# Designing an antibody against ribosome-binding factor A

How does an antibody grip a surface where charged and oily groups sit side by side? This site on *Escherichia coli* ribosome-binding factor A mixes arginines and carboxylates, which are costly to pull out of water, with hydrophobic side chains spread over loops, strands and helices.

All structures and binding effects here are computed, and none has been measured.

Target sequence: MAKEFGRPQRVAQEMQKEIALILQREIKDPRLGMMTTVSGVEMSRDLAYAKVYVTFLNDKDEDAVKAGIKALQEASGFIRSLLGKAMRLRIVPELTFFYDNSLVEGMRMSNLVTSVVKHDEERRVNPDDSKED

Starting antibody variable domains: VH: QVQLVQSGAEVKKPGSSVKVSCKASGGSISDSIISWVRQAPGQGLEYLGWIDPDDGWTKYNEKFKGRVTITADKSTSTAYMELSSLRSEDTAVYYCARNGGTGVPDEGRPAYWGQGTMVTVSS VL: DVVMTQSPLSLPVTLGQPASISCRSSQSFVGSYIGGFLYWFQQRPGQSPRRLIYKASTLASGVPDRFSGSGSGTDFTLKISRVEAEDVGVYYCMQTFQSPYTFGQGTKLEIK

Co-folded model of the target and the binder:
């Protein structure tokens, strides 16, 4: 039987919303600051495992970002309990939290492409890297 | 209906690697999550990790993360488990298994098991 | 790691009599489904494991209804209402609540 694409995506979209509400209303850890955004959820096909991507308001402090991820991971059992109630899931997925660096990676890749193009145009000149994240 | 057929027994020396294959018969390997589990002689079961053959997403037991690699080839409908830096305690029967039901968590992980592959590590 | 502890490890049973196997986890399972992370497997002599029960109490397809599972939190039980000769083998519980997934040490069921 062909597997319908969309059920893991639909569950992931609902989970993103519910996790965002839980983080806003139920999690009081000072390491998470005033603004933590759930930017995406990826679900395994059997819905037993989820990657949760987040961003933080002030994400230039690497130590604060690491502390925030650690706090989320420490709270994962509590978050799973609340998710089970909110979504009526038969099996609540195991959660792993990741900092979403897609904007940072997009800027880094853009700067890399620009630097390579500029470098090729100035082949005879030493590299001049004026931009890096 | 869908059967998992594993490669034959292997004898390996310490420090070498082994790669066990698991071929789906009567269906596609990409229809479900594939798990790998081992059983040392006279011992219980130990979970190694899983792969989603559709996109290559893997999760490993941290005990083996540096030594185990799980892959899948959709074109041959075959999953693979490679264990490196073999030790005598890696002597075991290695099983692949697929989930029950397609994409339904309540059917769970390893439902239908392959026949097992004996890997013996001796000097 | 979540440790799964089975008892008894050896279970001799007279044909036609009931059997009961206990499985205890080192951590309580959370979520909206009691026991949703708990499985039972049977391994007959010389064979691969076979799933008997998932979600602690749901019989897998093709498993006789003399098998039943129950439990929640940390304590789970597999029961066989009337043991038959084909039930000889080793029974394992397994949890999928938290990686790495772990099995109990097994219970060897024998006909005495």
């Amino acid at each position: 039987m062909a597997k319908e694409f969309g059920r893991p995506q639909r569950v992931a979209q609902e989970m993103q919303k519910e996790i965002a509400l839980i983080l806003q209303r139920e999690i009081k850890d000072p390491r998470l600051g005033m603004m933590t955004t759930v930017s995406g959820v990826e679900m395994s096909r059997d819905l037993a495992y989820a990657k949760v991507y987040v961003t933080f308001l002030n994400d230039k402090d690497e130590d604060a970002v690491k502390a925030g991820i650690k706090a989320l991971q420490e709270a994962s059992g509590f978050i799973r309990s609340l998710l089970g109630k909110a979504m009526r899931l038969r099996i609540v997925p195991e959660l792993t939290f990741f900092y979403d660096n897609s904007l940072v990676e997009g800027m880094r890749m853009s700067n890399l492409v620009t630097s390579v193009v500029k470098h090729d145009e100035e082949r005879r000149v030493n590299p001049d890297d004026s931009k890096e994240d | 209906q869908v059967q998992l057929v594993q490669s034959g027994a292997e004898v390996k020396k310490p420090g070498s690697s082994v790669k066990v294959s698991c071929k789906a018969s009567g269906g596609s390997i990409s229809d479900s999550i594939i798990s790998w589990v081992r059983q040392a002689p006279g011992q219980g079961l130990e979970y190694l990790g899983w792969i989603d053959p559709d996109d290559g997403w893997t999760k490993y037991n941290e005990k083996f993360k540096g030594r185990v690699t799980i892959t899948a080839d959709k074109s041959t409908s075959t999953a693979y488990m490679e264990l490196s830096s073999l030790r005598s305690e890696d002597t075991a029967v290695y099983y692949c298994a697929r989930n029950g039901g397609t994409g339904v968590p309540d059917e769970g992980r390893p439902a239908y098991w392959g026949q097992g592959t004996m890997v013996t590590v001796s000097s | 790691d979540v440790v799964m502890t089975q008892s008894p490890l050896s279970l001799p049973v007279t044909l036609g009599q009931p059997a009961s196997i206990s499985c205890r986890s080192s951590q309580s399972f959370v979520g909206s489904y009691i026991g949703g992370f708990l499985y039972w497997f049977q391994q007959r002599p010389g064979q691969s494991p076979r799933r008997l029960i998932y979600k602690a109490s749901t019989l897998a397809s093709g498993v006789p209804d003399r098998f039943s599972g129950s439990g929640s939190g940390t304590d789970f039980t597999l029961k066989i209402s009337r043991v038959e000769a084909e039930d000889v083998g080793v029974y394992y519980c397994m949890q999928t609540f938290q990686s790495p997934y772990t099995f109990g040490q097994g219970t060897k069921l024998e006909i005495k």

H: and L: mark the antibody's heavy and light chains, and target residues have no prefix. Numbering is sequential along each chain. Each variant is built on and compared with the working design, the best one so far.

## 1. L:F29Y

L:F29, in the CDR-L1 loop, has no steady hold on the target, so what does adding a hydroxyl with L:F29Y do? Predicted affinity is probably lower, and the edit is dropped. The tyrosine reaches G77, but L:Y33 loses contact with L89 and R90, which may outweigh the gain.

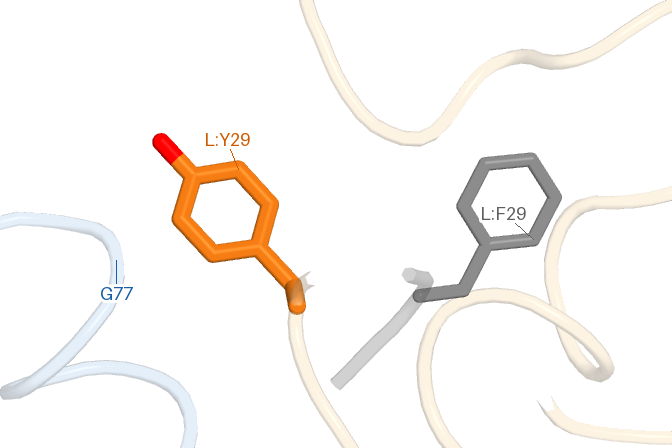
L:F29Y near G77, with the old binder overlaid on the new pose, the old side chain gray, the new one orange and the target blue. Only one of the repeated predictions is pictured each time, with dashes for its possible hydrogen bonds; the discussion ignores those that don't recur across predictions.

## 2. H:G103T + L:I34G + L:G36S

H:G103 in CDR-H3 grazes R7, R45 and L47. In CDR-L1, L:I34 has no steady partner and L:G36 brushes I91. What happens when all three change?

The calculation favors this variant, which becomes the working design. L:S36 hydrogen-bonds to the R90 backbone and rests against I91, while the other two make no lasting contact. The serine is a plausible cause, though its effect is not isolated.

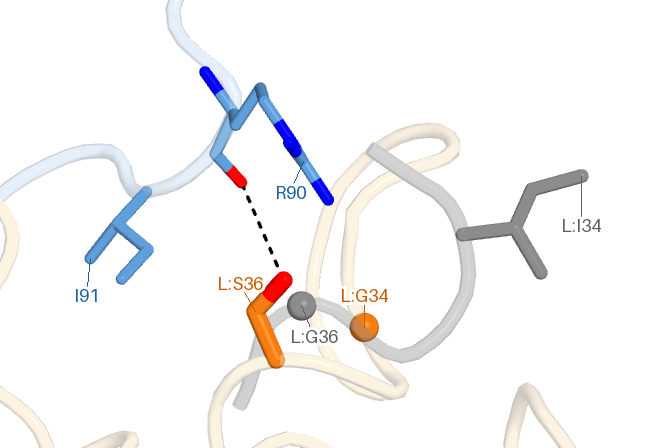
L:G36S + L:I34G with R90 and I91.

## 3. H:D31S + H:W57F + L:Y101D

H:W57 in CDR-H2 covers E42, M43, S44, Y49 and K51. H:D31 in CDR-H1 just reaches R45, and L:Y101 in CDR-L3 skims A48 and E94. How do smaller side chains fare here?

Predicted affinity is far lower, and nothing is kept. The modelled complex is too uncertain for its contacts to explain why.

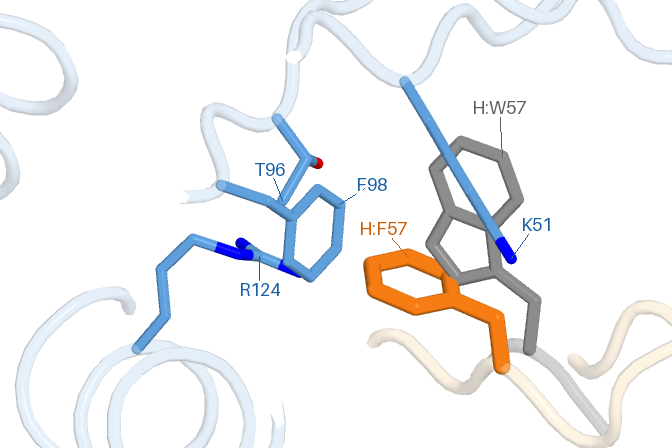
H:W57F with K51, T96, F98 and R124, the old binder overlaid on the new pose.

## 4. H:D54E + H:D55Y + L:F37Y

In CDR-H2, H:D54 lies against R45 and H:D55 lacks a steady partner, while L:F37 in CDR-L1 rests on I91. What do a longer acid and two tyrosines bring?

They are predicted to boost binding, and all join the working design. L:Y37 keeps I91 and adds a hydrogen bond to the V92 backbone. H:E54 stays against R45, and H:Y55 grazes P8, M43 and R45. Adding a polar bond while preserving packing may help, but the credit belongs to the set.

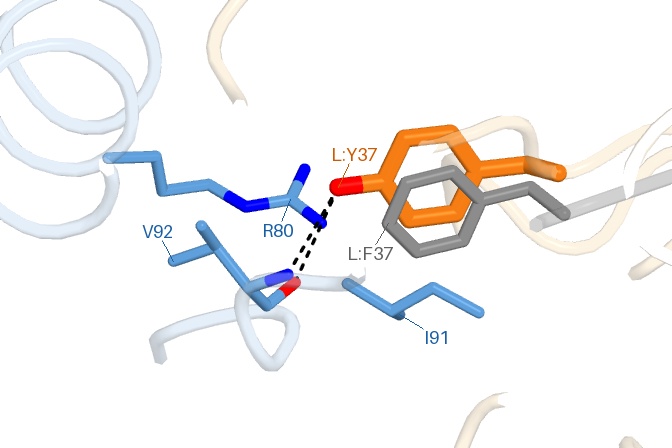
L:F37Y with R80, I91 and V92.

## 5. H:I33T

H:I33 in CDR-H1 presses against D46. Would a polar threonine suit that carboxylate?

H:I33T is disfavored by the calculation, so isoleucine stays. Threonine does hydrogen-bond to D46, but H:D52 loses its bond to the R45 backbone, and some packing on Y49 and I91 disappears. The new bond may not repay the cost of stripping water from both partners.

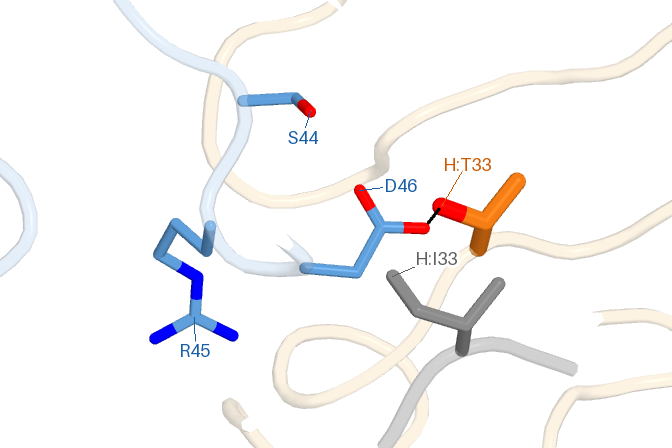
H:I33T with S44, R45 and D46.

## 6. H:W57Q

The patch under H:W57, made of E42, M43, S44, Y49 and K51, is largely polar. How does glutamine compare with tryptophan there?

Predicted affinity is lower, and the working design stands. Glutamine retains only S44, and the antibody shifts. A broad ring probably covers the carbon-rich parts of these residues in a way that a flexible amide cannot.

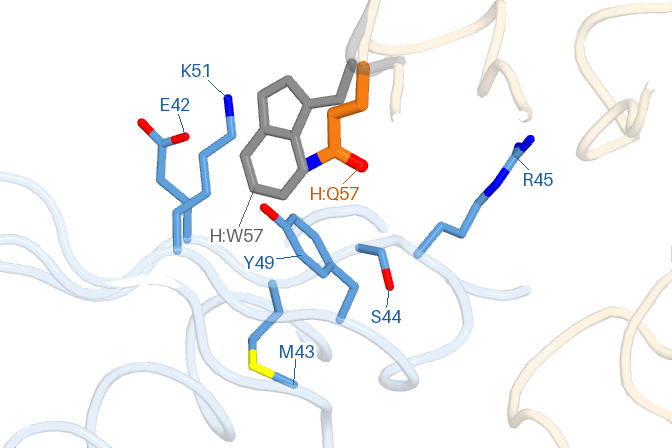
H:W57Q with E42, M43, S44, R45, Y49 and K51.

## 7. H:G108N + L:F29Y + L:S36Y

Neither H:G108 in CDR-H3 nor L:F29 has a steady contact, and L:S36 now only brushes R90 and I91. What does extra bulk do?

The combination is predicted to diminish binding and is set aside. L:Y36 meets both residues and hydrogen-bonds to R90, while the other edited positions remain unengaged. Elsewhere, the contact between H:I33 and D46 and the salt bridge between H:D31 and R45 vanish, perhaps offsetting the local gain.

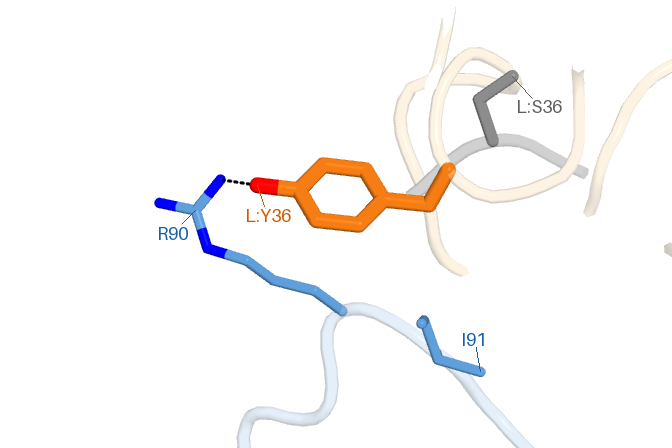
L:S36Y with R90 and I91.

## 8. H:I33T + H:D52V + L:F29Y

H:D52 in CDR-H2 touches S44 and R45 and bonds to the R45 backbone. H:I33 sits on D46, and L:F29 has no regular partner. What if polarity moves from H:52 to H:33 while L:29 gains a hydroxyl?

The calculation disfavors the variant, and it is dropped. In a shifted pose, H:T33 bonds to D46, H:V52 meets S44 and Y49, and L:Y29 reaches S81. Valine's side chain cannot hydrogen-bond, and H:R109 loses its salt bridge to D46; either could contribute.

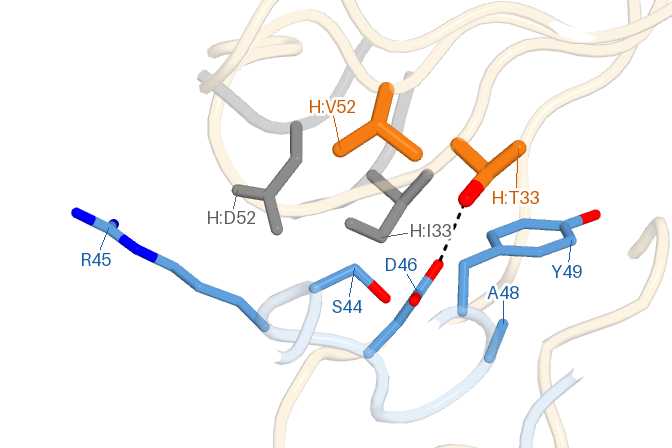
H:I33T + H:D52V with S44, R45, D46, A48 and Y49.

## 9. H:I33Y + H:Y55D + H:T103D

H:I33 contacts D46, H:Y55 skims P8, M43 and R45, and H:T103 grazes R7. How do a tyrosine and two acids compare?

Predicted affinity is about unchanged, so the working design remains. The antibody repositions, with H:Y33 bonding to S44 and D46 and lying against Y49, while the acids make little contact. Losses elsewhere, including the salt bridge from H:D31 to R45, may cancel the gains.

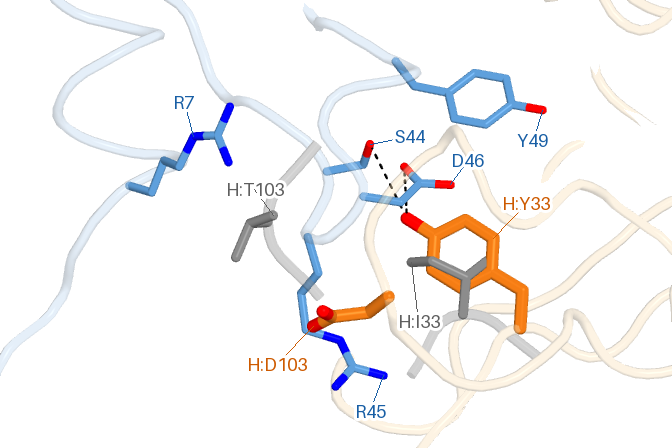
H:I33Y + H:T103D with R7, S44, R45, D46 and Y49.

## 10. H:I33P + H:W57F + L:Y37F

H:I33 rests on D46, H:W57 covers the patch around Y49, and L:Y37 holds I91 and the V92 backbone. What follows from editing all three?

The calculation strongly disfavors this variant, which is discarded. No reliable arrangement emerges to explain the result. Proline restricts the backbone and L:F37 lacks the bonding hydroxyl, but neither can be singled out.

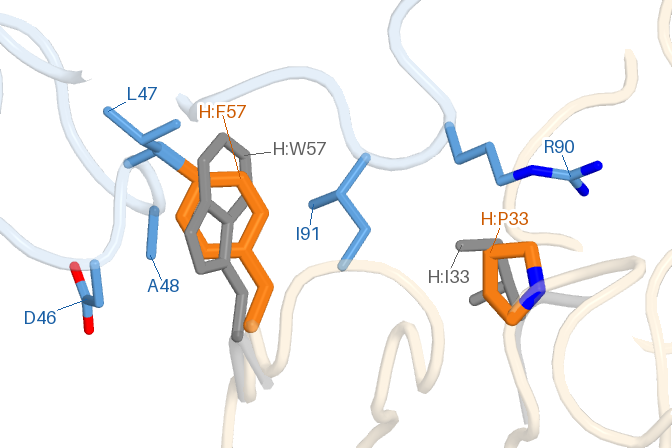
H:W57F + H:I33P with D46, L47, A48, R90 and I91, the old binder overlaid on the new pose.

## 11. H:K59V + H:V104D + L:G35Q

H:K59 in CDR-H2 leans on Y49, H:V104 in CDR-H3 brushes R7 and L47, and L:G35 in CDR-L1 bonds backbone to backbone with R90. What do these replacements do?

Predicted affinity is lower, so none is retained. H:V59 still meets Y49, but the pose moves, leaving H:D104 and L:Q35 without steady contacts. Glycine may allow a loop shape that the lost backbone bond requires.

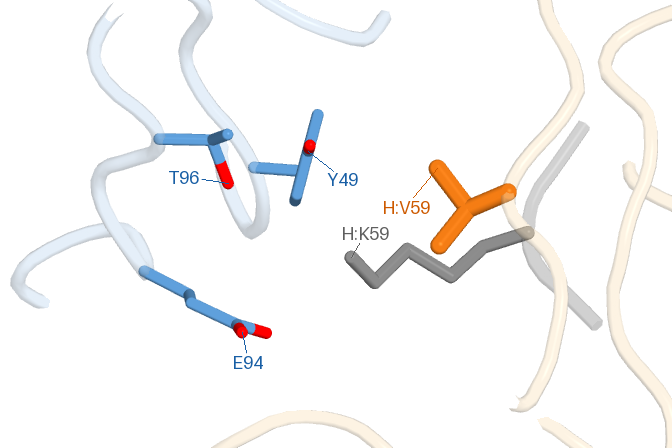
H:K59V with Y49, E94 and T96.

## 12. H:W57F

H:W57 still spans E42, M43, S44, Y49 and K51. What does phenylalanine do on its own?

H:W57F is predicted to boost binding and enters the working design. The smaller ring covers the same residues, while H:D31 gains a backbone hydrogen bond to R45 and H:Y55 settles on P8. It may give its neighbors room to fit. The large predicted losses in variants 3 and 10 therefore probably arise from the accompanying edits or the combinations.

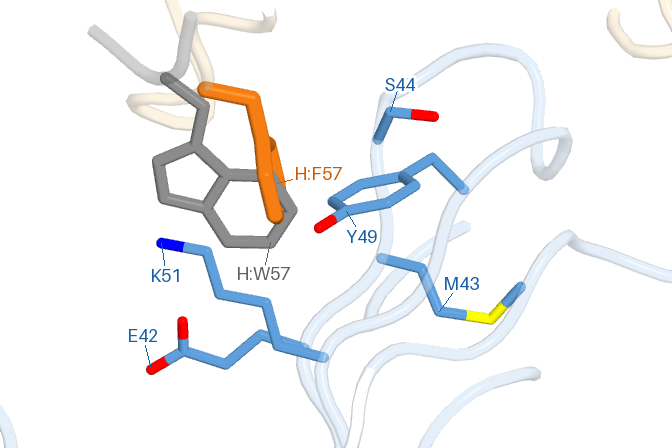
H:W57F with E42, M43, S44, Y49 and K51.

## 13. H:I33T + H:F57W + H:G100T

H:I33 now touches both R45 and D46, H:F57 covers the Y49 patch, and H:G100 in CDR-H3 has no steady partner. How does tryptophan fare alongside two threonines?

This set is disfavored by the calculation and left behind. H:W57 covers the same patch, H:T33 only grazes D46, and H:T100 stays unengaged. The contacts that H:D31 and H:Y55 gain in variant 12 disappear, which may explain part of the decline.

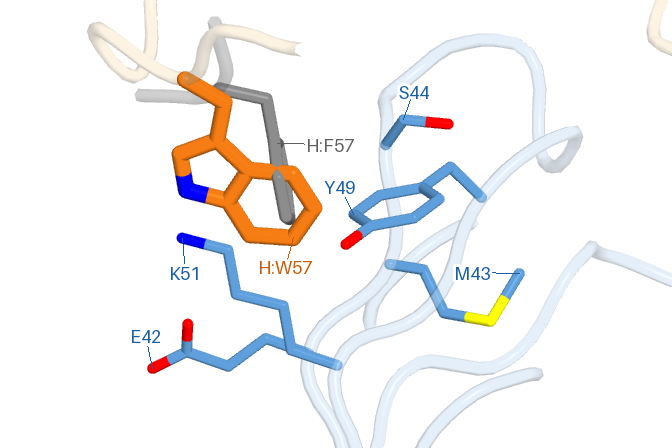
H:F57W with E42, M43, S44, Y49 and K51.

## 14. H:I33T

With H:F57 in place and H:I33 against R45 and D46, does threonine alone behave differently?

Predicted affinity is again lower, and isoleucine stays. Threonine bonds to D46, but the antibody shifts, bringing H:D52 near the like-charged D46 and costing L:Y33 and L:S36 their contacts with R90. Isoleucine's bulk may help seat the wider interface.

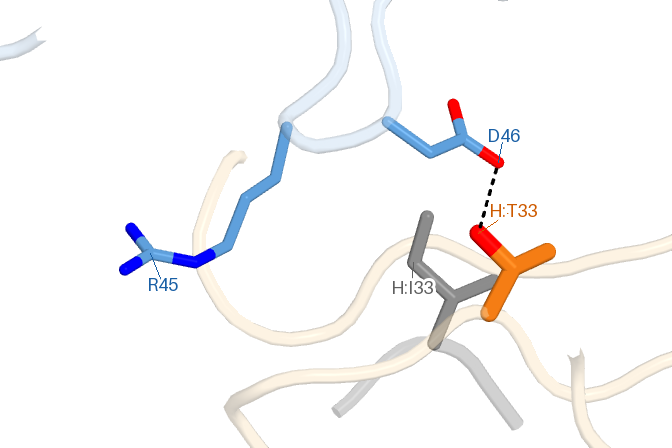
H:I33T with R45 and D46.

## 15. H:F57W + L:F29Y + L:S36Y

H:F57 lies over the Y49 patch, L:F29 lacks a steady contact, and L:S36 bonds to the R90 backbone. What happens if each grows?

The edits are predicted to diminish binding and are not kept. In a shifted pose, H:W57 retains the patch, L:Y29 reaches S81, and L:Y36 lies on R90 and I91 without serine's backbone bond. That exchange may be costly, as may the return to tryptophan.

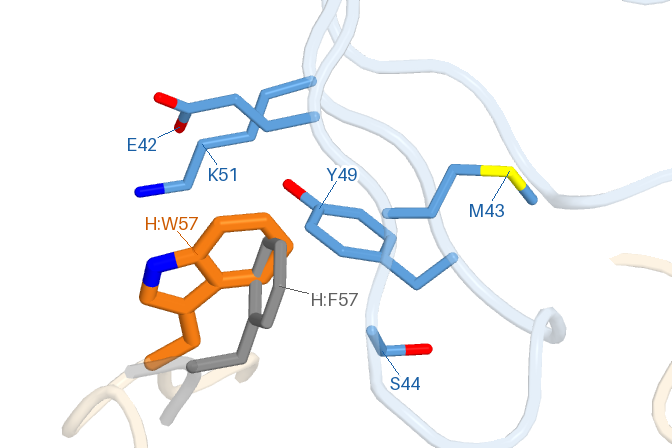
H:F57W with E42, M43, S44, Y49 and K51.

## 16. H:D31W + H:V104Y + H:P105E

The backbones of H:D31 and H:V104 bond to R45 and R7, respectively. H:V104 also contacts R45, D46 and L47, and neighboring H:P105 rests on I91. What do two large rings and an acid offer?

Predicted affinity is far lower, leaving the working design unchanged. H:W31 meets R45, H:Y104 bonds to R45 and spreads over nearby residues, and H:E105 forms a salt bridge with R90. These contacts do not explain the drop, though losing proline's rigidity and its fit against I91 might.

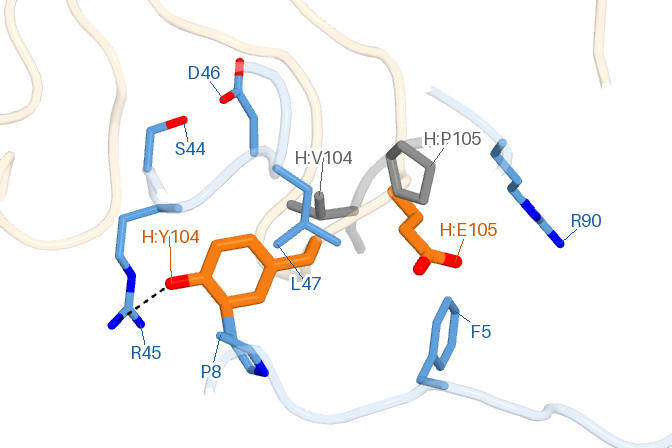
H:V104Y + H:P105E with F5, P8, S44, R45, D46, L47 and R90.

## What the target asks of a binder

Variant 12 is the best design overall, with predicted affinity far higher than at the start and a moderately confident modelled interface. It carries H:D54E + H:D55Y + H:W57F + H:G103T + L:I34G + L:G36S + L:F37Y.

Final sequences: VH: QVQLVQSGAEVKKPGSSVKVSCKASGGSISDSIISWVRQAPGQGLEYLGWIDPEYGFTKYNEKFKGRVTITADKSTSTAYMELSSLRSEDTAVYYCARNGGTTVPDEGRPAYWGQGTMVTVSS VL: DVVMTQSPLSLPVTLGQPASISCRSSQSFVGSYGGSYLYWFQQRPGQSPRRLIYKASTLASGVPDRFSGSGSGTDFTLKISRVEAEDVGVYYCMQTFQSPYTFGQGTKLEIK

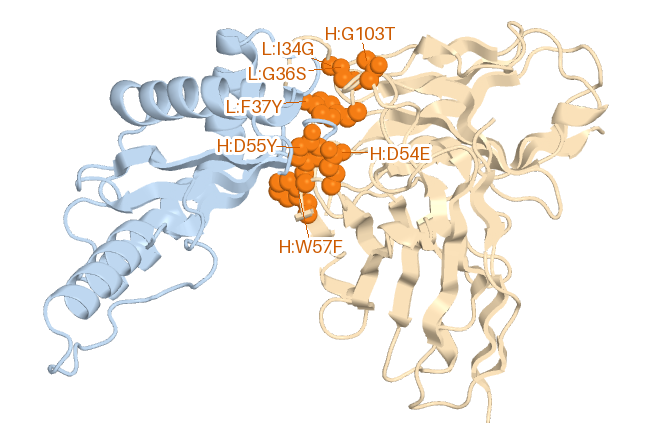
The final complex, with the target pale blue, the antibody pale orange and the changed side chains as orange spheres.

The predictions favor surrounding R45 and D46 with both polar and hydrophobic partners. H:E54 pairs with R45, H:D52 bonds to its backbone and H:R109 pairs with D46, while H:I33 and H:V104 supply packing. Over the Y49 patch, beside H:W50 and H:K59, they favor an aromatic ring at H:57, with phenylalanine ahead of tryptophan and tryptophan ahead of glutamine.

Along R90 to V92, the favored design covers I91 with H:P105 and L:Y37 and offers the target backbone hydroxyls from L:S36 and L:Y37, though neither edit is tested alone. L:F97 and L:S99 hold R80 and E94, as they do at the start.

The calculations argue against threonine at H:33 and glutamine at H:57, and more tentatively against tyrosine at L:29 or L:36. A new hydrogen bond or salt bridge does not ensure higher predicted affinity, so weigh each against what the rest of the interface gives up.